Engineer: The target is a DUF3102 domain-containing protein from Terriglobia: MNLIANRCSAAAAETLRDIRDNKRYRALGLTWEEFCQHQGISRGYADRILRWLEELGPSYFKLNSFTRISATEYRKIASAVTEDGLTYAGETIALESGNAPKLAGALDALRREQAALQPPADPVEQGLSKADRGVQAAFVEFQRLLAMNLDEEGRLKLVRNIEAGRDLLEQMRLSAAL

The starting design is a 65-residue minibinder: MTSEELRQAFKMALYMLQEEYGPNLDDNINEVMERPEVKELYDSASEEEQSEFFDILDKVIESGR

In silico complex, binder last:
């Protein structure tokens, strides 16, 4: 079994779950992490696969194997997916390799319908997302500067900039808490 | 480390890796999960905190598209 050579199939995800939940890796004298490494995957990646299997079921893996679909996108259309297949426009398309073009077409149509029905973006949520990206970008640059071999003048300038940012953020926090 | 401090550390690590990998972050997720700055945080986290990590990861991936 080689999960990394291909996208994870539903069968591979179910096998991985059985191995972890029933601790079958112990029969090989391995920890769960060592077992994952032996399979050529990180424990974290395996944990992510098993979380998706628990939350989204094997249908996610089947659909993803025939069409590319993110877990976030799948959550939006999960109500259209049953053990019989993906339902669109009154037709249910079985999750089989022979139906890949039909599945891709139906998924593209569902994407367009989802986009057309999307409510206007929440301006508060948009503003918070933009602010979060800006703060993280600033942190990334400070970390790069901290990793440099700065002379004393450079270190002092960096500290002053960090302290100024800290002070401004504290002022904003206090204003929001009123 | 509090759970909130841990969540912020996860975000920072993932945004730094997003800068490194660009649009290829999700395609390289197996390697990303083995990076020391991610692995140390993830391995020390509770199951609940590990679940939050994946929510944060999804957000970081979407922000880079």
């Amino acid at each position: 079994m080689n999960l990394i050579a291909n996208r994870c199939s539903a069968a591979a995800a179910e096998t991985l779950r059985d191995i972890r939940d029933n601790k079958r890796y112990r029969a090989l004298g391995l920890t769960w992490e060592e077992f994952c490494q032996h399979q050529g995957i990180s424990r974290g990646y395996a944990d992510r696969i098993l979380r998706w299997l628990e939350e989204l079921g094997p249908s996610y893996f089947k659909l993803n194997s025939f069409t590319r679909i993110s877990a976030t996108e799948y959550r939006k259309i999960a109500s259209a997916v049953t053990e019989d297949g993906l339902t669109y426009a009154g037709e249910t398309i079985a999750l089989e390799s022979g139906n890949a073009p039909k599945l891709a077409g139906a998924l593209d149509a569902l994407r367009r319908e989802q986009a057309a029905l999307q409510p206007p973006a929440d301006p508060v949520e948009q503003g918070l997302s933009k602010a979060d990206r800006g703060v993280q970008a600033a942190f990334v640059e400070f970390q790069r500067l901290l990793a440099m071999n700065l002379d004393e003048e450079g270190r002092l300038k960096l500290v002053r900039n960090i302290e100024a940012g800290r002070d401004l953020l504290e002022q904003m926090r206090l204003s929001a808490a009123l | 480390m509090t759970s909130e401090e841990l969540r912020q550390a996860f975000k920072m690590a993932l945004y730094m890796l997003q800068e490194e990998y660009g649009p290829n972050l999700d395609d390289n997720i197996n390697e990303v999960m083995e990076r020391p700055e991610v692995k140390e945080l993830y391995d020390s986290a509770s199951e609940e905190e590990q679940s939050e990590f994946f929510d944060i990861l999804d957000k970081v991936i979407e922000s880079g598209r």

Where do they meet?

Analyst: Mainly along the target's helix carrying R43, G44, Y45, D47, R48 and R51, which the binder's second, third and fourth helices face. Its first helix lies near target D132 and Q136. All structures and binding outcomes here are computed, not measured.

Engineer: Is binding better after Y42→H + Q50→A, or not?

Analyst: Not. It's predicted to be worse. Binder Y42 starts against target G44, hydrogen-bonding to D47, while binder Q50 grazes R43. The candidate has no reliable placement, and neither change can be blamed alone.

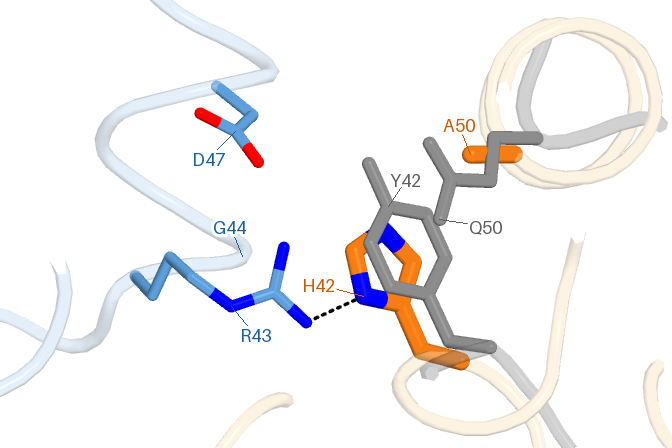
Y42→H + Q50→A near target R43, G44 and D47, with old side chains gray, new ones orange and target residues blue. These views use one predicted model apiece and draw its polar contacts as dashes; only those that persist from model to model count as bonds in the text.

Engineer: Briefly: E62→S and binding?

Analyst: Impairs it, by prediction. Binder E62, on the fourth helix, only brushes target S70 and T72, yet serine leaves the docking uncertain. Such faint contacts don't explain the loss.

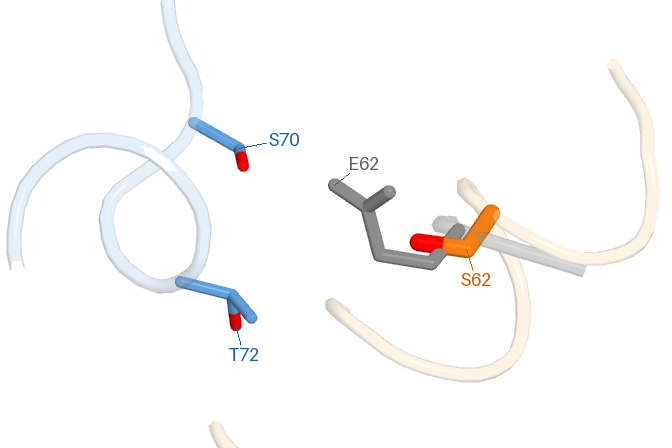
E62→S beside target S70 and T72.

Engineer: Rate K39→I: helps, hurts, or neutral?

Analyst: Hurts, in the model. Binder K39, on the third helix, forms a salt bridge with target E33. Isoleucine has no charge to offer, which may be why no dependable arrangement emerges.

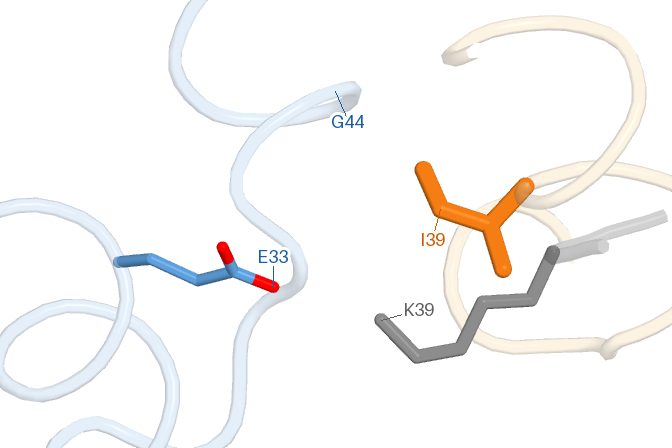
K39→I with target E33 and G44.

Engineer: Is binding preserved in the Y42→L variant?

Analyst: Yes, essentially preserved, as computed. Leucine gives up the contacts with target G44 and D47 and finds no lasting partner, while binder Q8 gains a hydrogen bond to target Q136. The tyrosine seems dispensable here, but with no gain, the starting design stays.

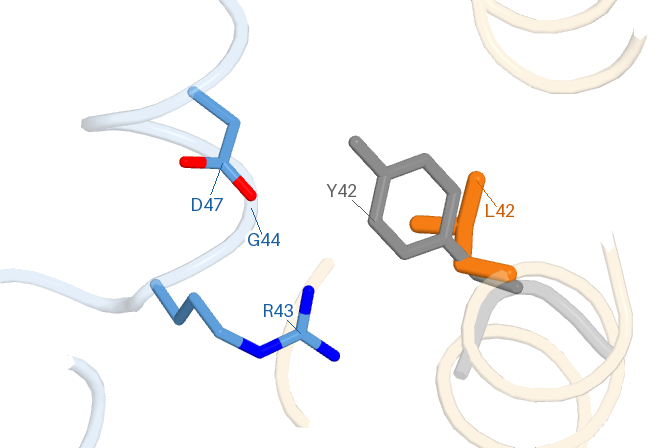
Y42→L with target R43, G44 and D47.

Engineer: Could S51→H boost binding?

Analyst: No, predicted binding stays about level. Serine hardly reaches target R51, whereas histidine lies against it and hydrogen-bonds to it. Binder N30 loses its hydrogen bond to target S42, perhaps offsetting that. The change isn't kept.

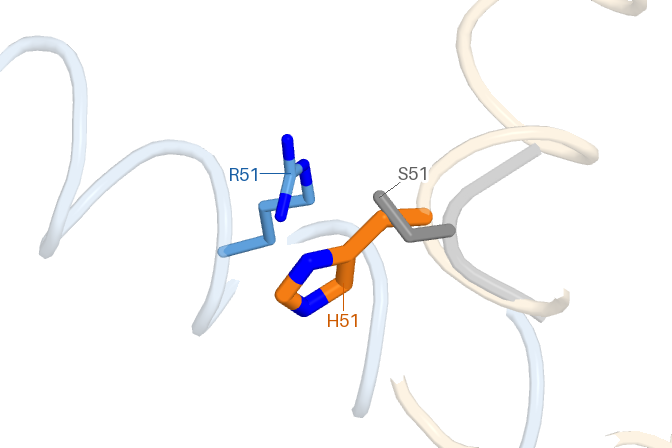
S51→H beside target R51.

Engineer: Consider Y15→D + F54→E. Does it raise, lower, or preserve binding?

Analyst: Lowers it, the prediction says, with no settled geometry. Binder Y15 hydrogen-bonds to target D132 and rests on Q136, and binder F54 covers target D47, R48 and R51. Each new acid could face a target aspartate, but their effects can't be separated.

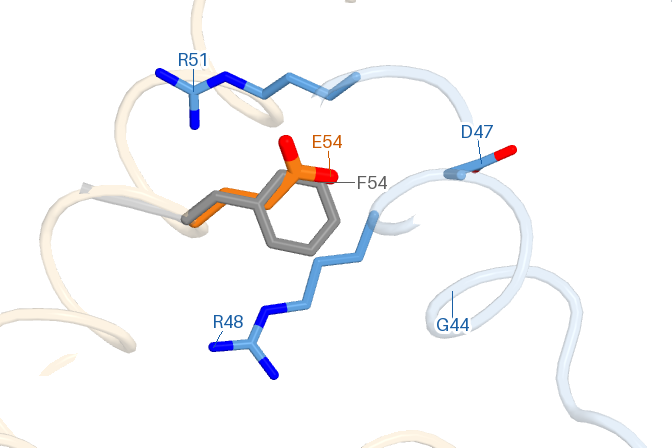
F54→E, laid onto the earlier design's pose, with target G44, D47, R48 and R51.

Engineer: Is binding better after Y15→F + M33→S?

Analyst: No, it's modelled as worse, and the placement is uncertain. Phenylalanine lacks the hydroxyl that can bond to target D132, and serine offers much less than methionine to cover target G44. Either loss could matter.

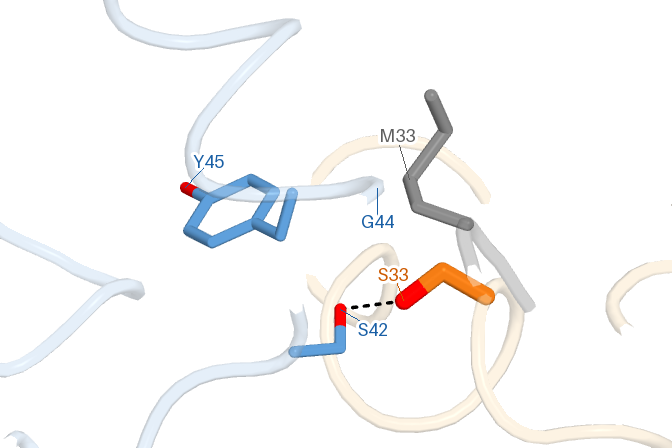
M33→S with target S42, G44 and Y45.

Engineer: Briefly: N30→K and binding?

Analyst: Improves it greatly, by prediction. On the binder's second helix, N30 hydrogen-bonds to the target's G40–S42 loop. Lysine instead lays its long chain against target Y45. Binder M33 also gains contact with Y45, and binder I29 with target W52. I infer that packing against these aromatics outweighs the lost hydrogen bonds. This becomes the best design so far.

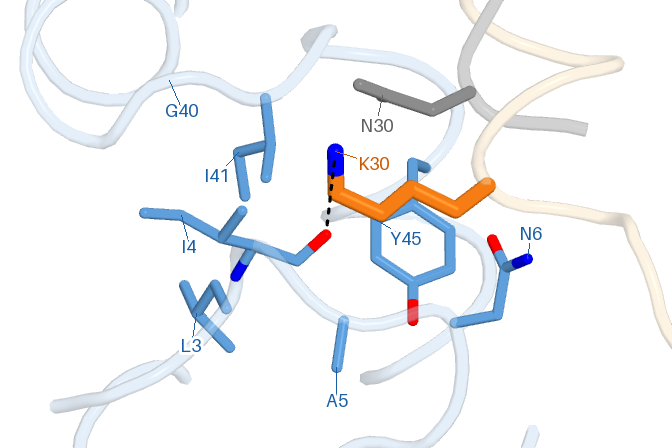
N30→K with target L3 to N6, G40, I41 and Y45.

Engineer: Rate K39→L: helps, hurts, or neutral?

Analyst: Hurts badly, in the model. Binder K39 pairs with target E33 and leans on S42, whereas leucine only skims S42. As with isoleucine, a branched hydrophobic residue seems a poor substitute in this polar spot.

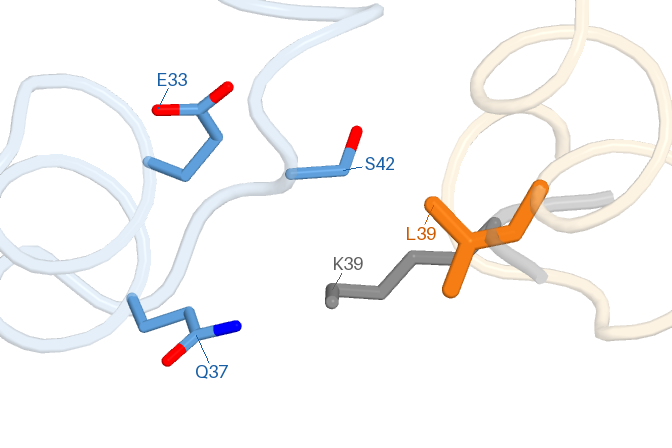
K39→L with target E33, Q37 and S42.

Engineer: Is binding preserved with Q8→N + E19→M?

Analyst: No, predicted binding is sharply reduced, with no trustworthy docking. These first-helix residues make only glancing contact, Q8 with target Q136 and E19 with target V140. That doesn't account for the drop.

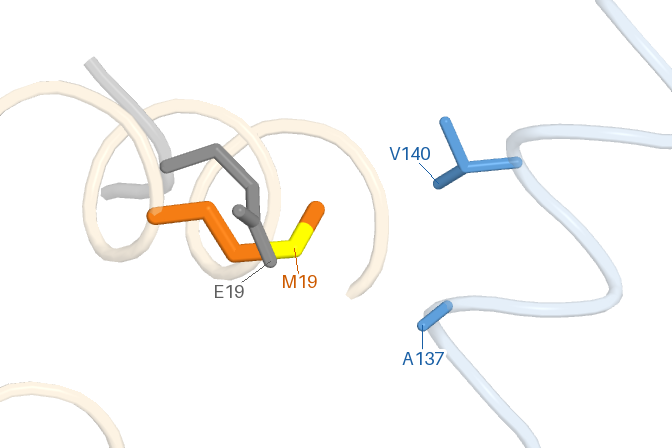
E19→M near target A137 and V140.

Engineer: Could L57→F boost binding?

Analyst: No, it's expected to reduce it. The larger ring only grazes target R48, just as leucine does. Elsewhere, binder M16 gains contact with target Q143, among other additions, and binder D26 loses packing against target S70. The contacts give no clear cause.

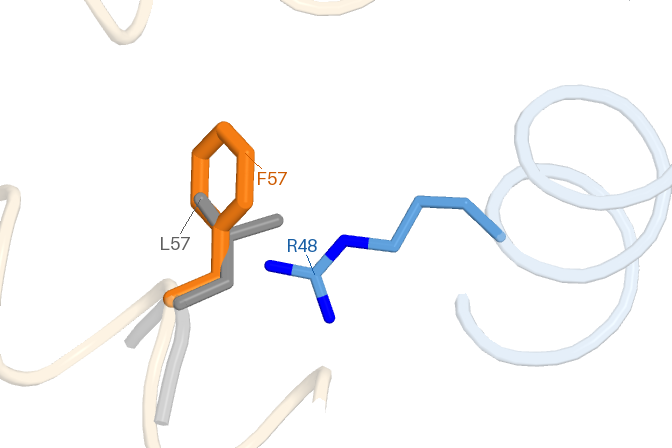
L57→F beside target R48.

Engineer: Consider R65→Y. Does it raise, lower, or preserve binding?

Analyst: Lowers it greatly, as computed, leaving no dependable arrangement. The binder's terminal arginine lightly touches target S70, T72 and E73. Its charge may suit E73, but that is thin evidence for so large an effect.

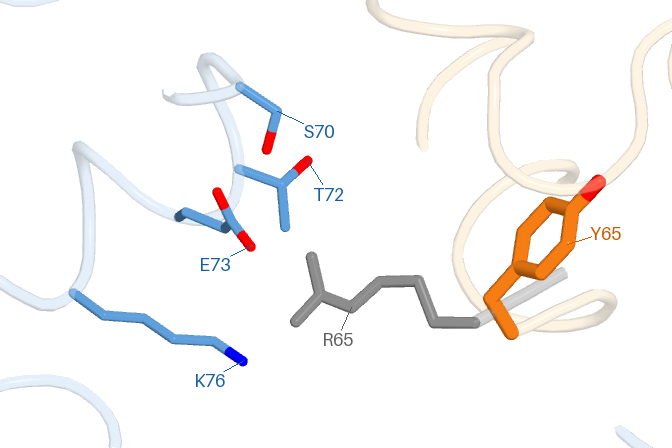
R65→Y, laid onto the earlier design's pose, with target S70, T72, E73 and K76.

Engineer: Is binding better after D26→E + F54→Q, or not?

Analyst: Better, yes, by prediction. Binder D26 hydrogen-bonds to target S70, while the longer glutamate reaches T72, including its backbone. Binder Q54 keeps phenylalanine's packing against target R48 and R51 and adds hydrogen bonds to R48 and the G44 backbone. An amide plausibly suits this polar surface, though neither change can take sole credit. Both join the best design so far.

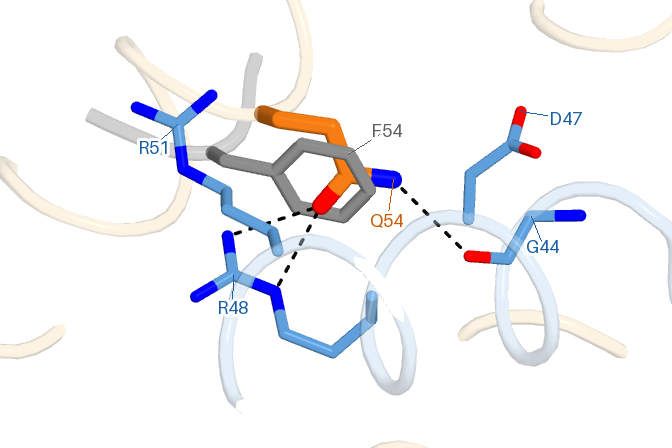
F54→Q with target G44, D47, R48 and R51.

Engineer: Briefly: Q50→E and binding?

Analyst: Improves it, in the model. Binder Q50 hydrogen-bonds to target R43, whereas glutamate forms a salt bridge with target R20. Binder E47 loses its pairing with R43, but the backbone at binder A45 and S46 now bonds to that arginine. These gains apparently outweigh putting E50 near the like-charged target D47. The change is carried forward.

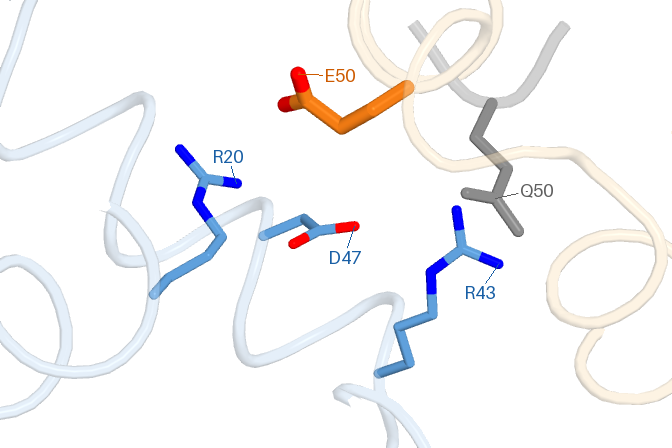
Q50→E with target R20, R43 and D47.

Engineer: Rate E26→I: helps, hurts, or neutral?

Analyst: Hurts badly, the prediction says, and the docking becomes uncertain. Isoleucine's side chain cannot make glutamate's hydrogen bonds to target T72, suggesting that this position needs a polar tip.

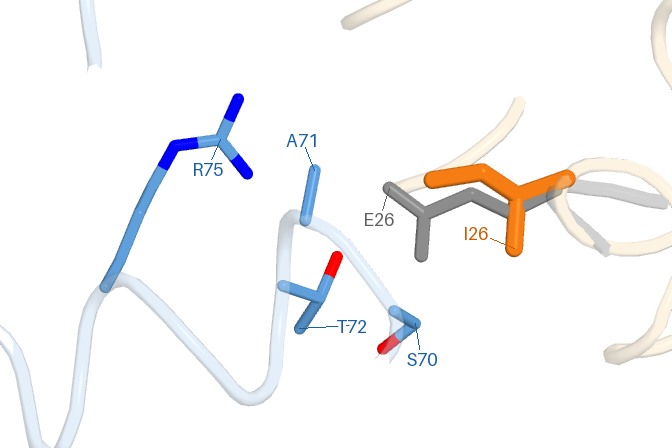
E26→I, laid onto the earlier design's pose, with target S70, A71, T72 and R75.

Engineer: Is binding preserved with K30→N + Q54→N?

Analyst: No, modelled binding is greatly reduced, and the binder shifts. Binder N30 still touches target Y45, but bonds to N6 and G40 rather than to the I4 backbone as lysine does. The shorter N54 holds target R48 and R51 but loses G44 and D47. Binder E26 also lets go of target T72. Reach may matter at both positions, but this pair can't show which matters more.

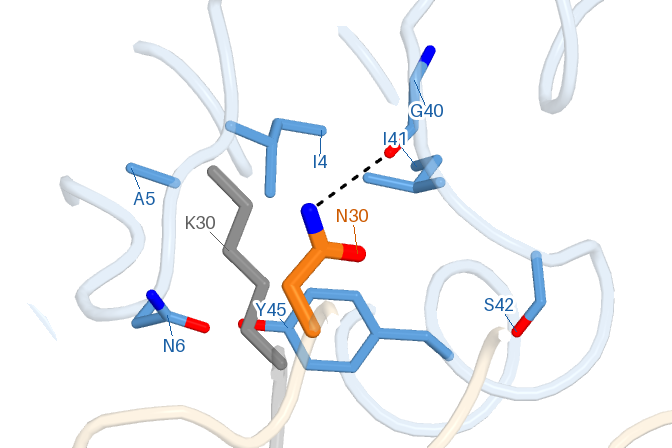
K30→N with target I4 to N6, G40 to S42 and Y45.

Engineer: Which design is best overall?

Analyst: The one carrying D26→E + N30→K + Q50→E + F54→Q, predicted to bind far better than the start, with a confidently modelled interface: MTSEELRQAFKMALYMLQEEYGPNLEDNIKEVMERPEVKELYDSASEEEESEFQDILDKVIESGR

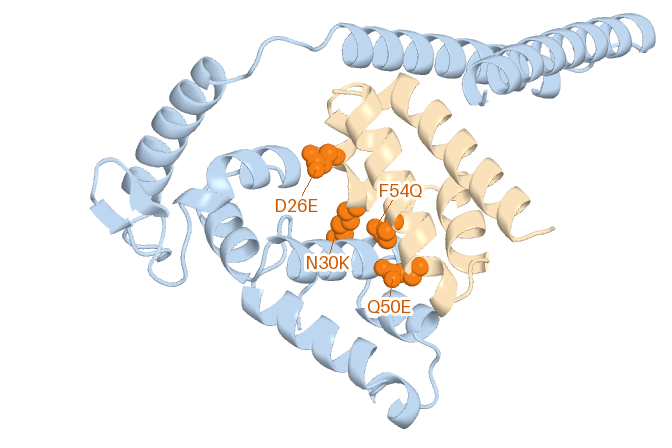
The whole final complex, target pale blue and binder pale orange, with side chains that differ from the start as orange spheres.

Engineer: So what does this target want from a binder?

Analyst: The predictions favor packing around target Y45 and W52, with polar partners for the nearby arginines. Binder I29, K30 and M33 supply long or hydrophobic side chains against Y45, and lysine at 30 is the clearest single gain. Binder E50, D55 and D58 offer acids to target R20, R48 and R51. Glutamate at binder 26 reaches target T72, and glutamine at 54 both packs and hydrogen-bonds around target R48, though those two gain only as a pair.

The predictions argue against branched hydrophobic residues at binder 26 and 39, phenylalanine at 57, and shortening 30 and 54 together. They also favor keeping E62 and R65, light as their contacts look. An extra hydrogen bond, as with histidine at 51, need not improve predicted binding.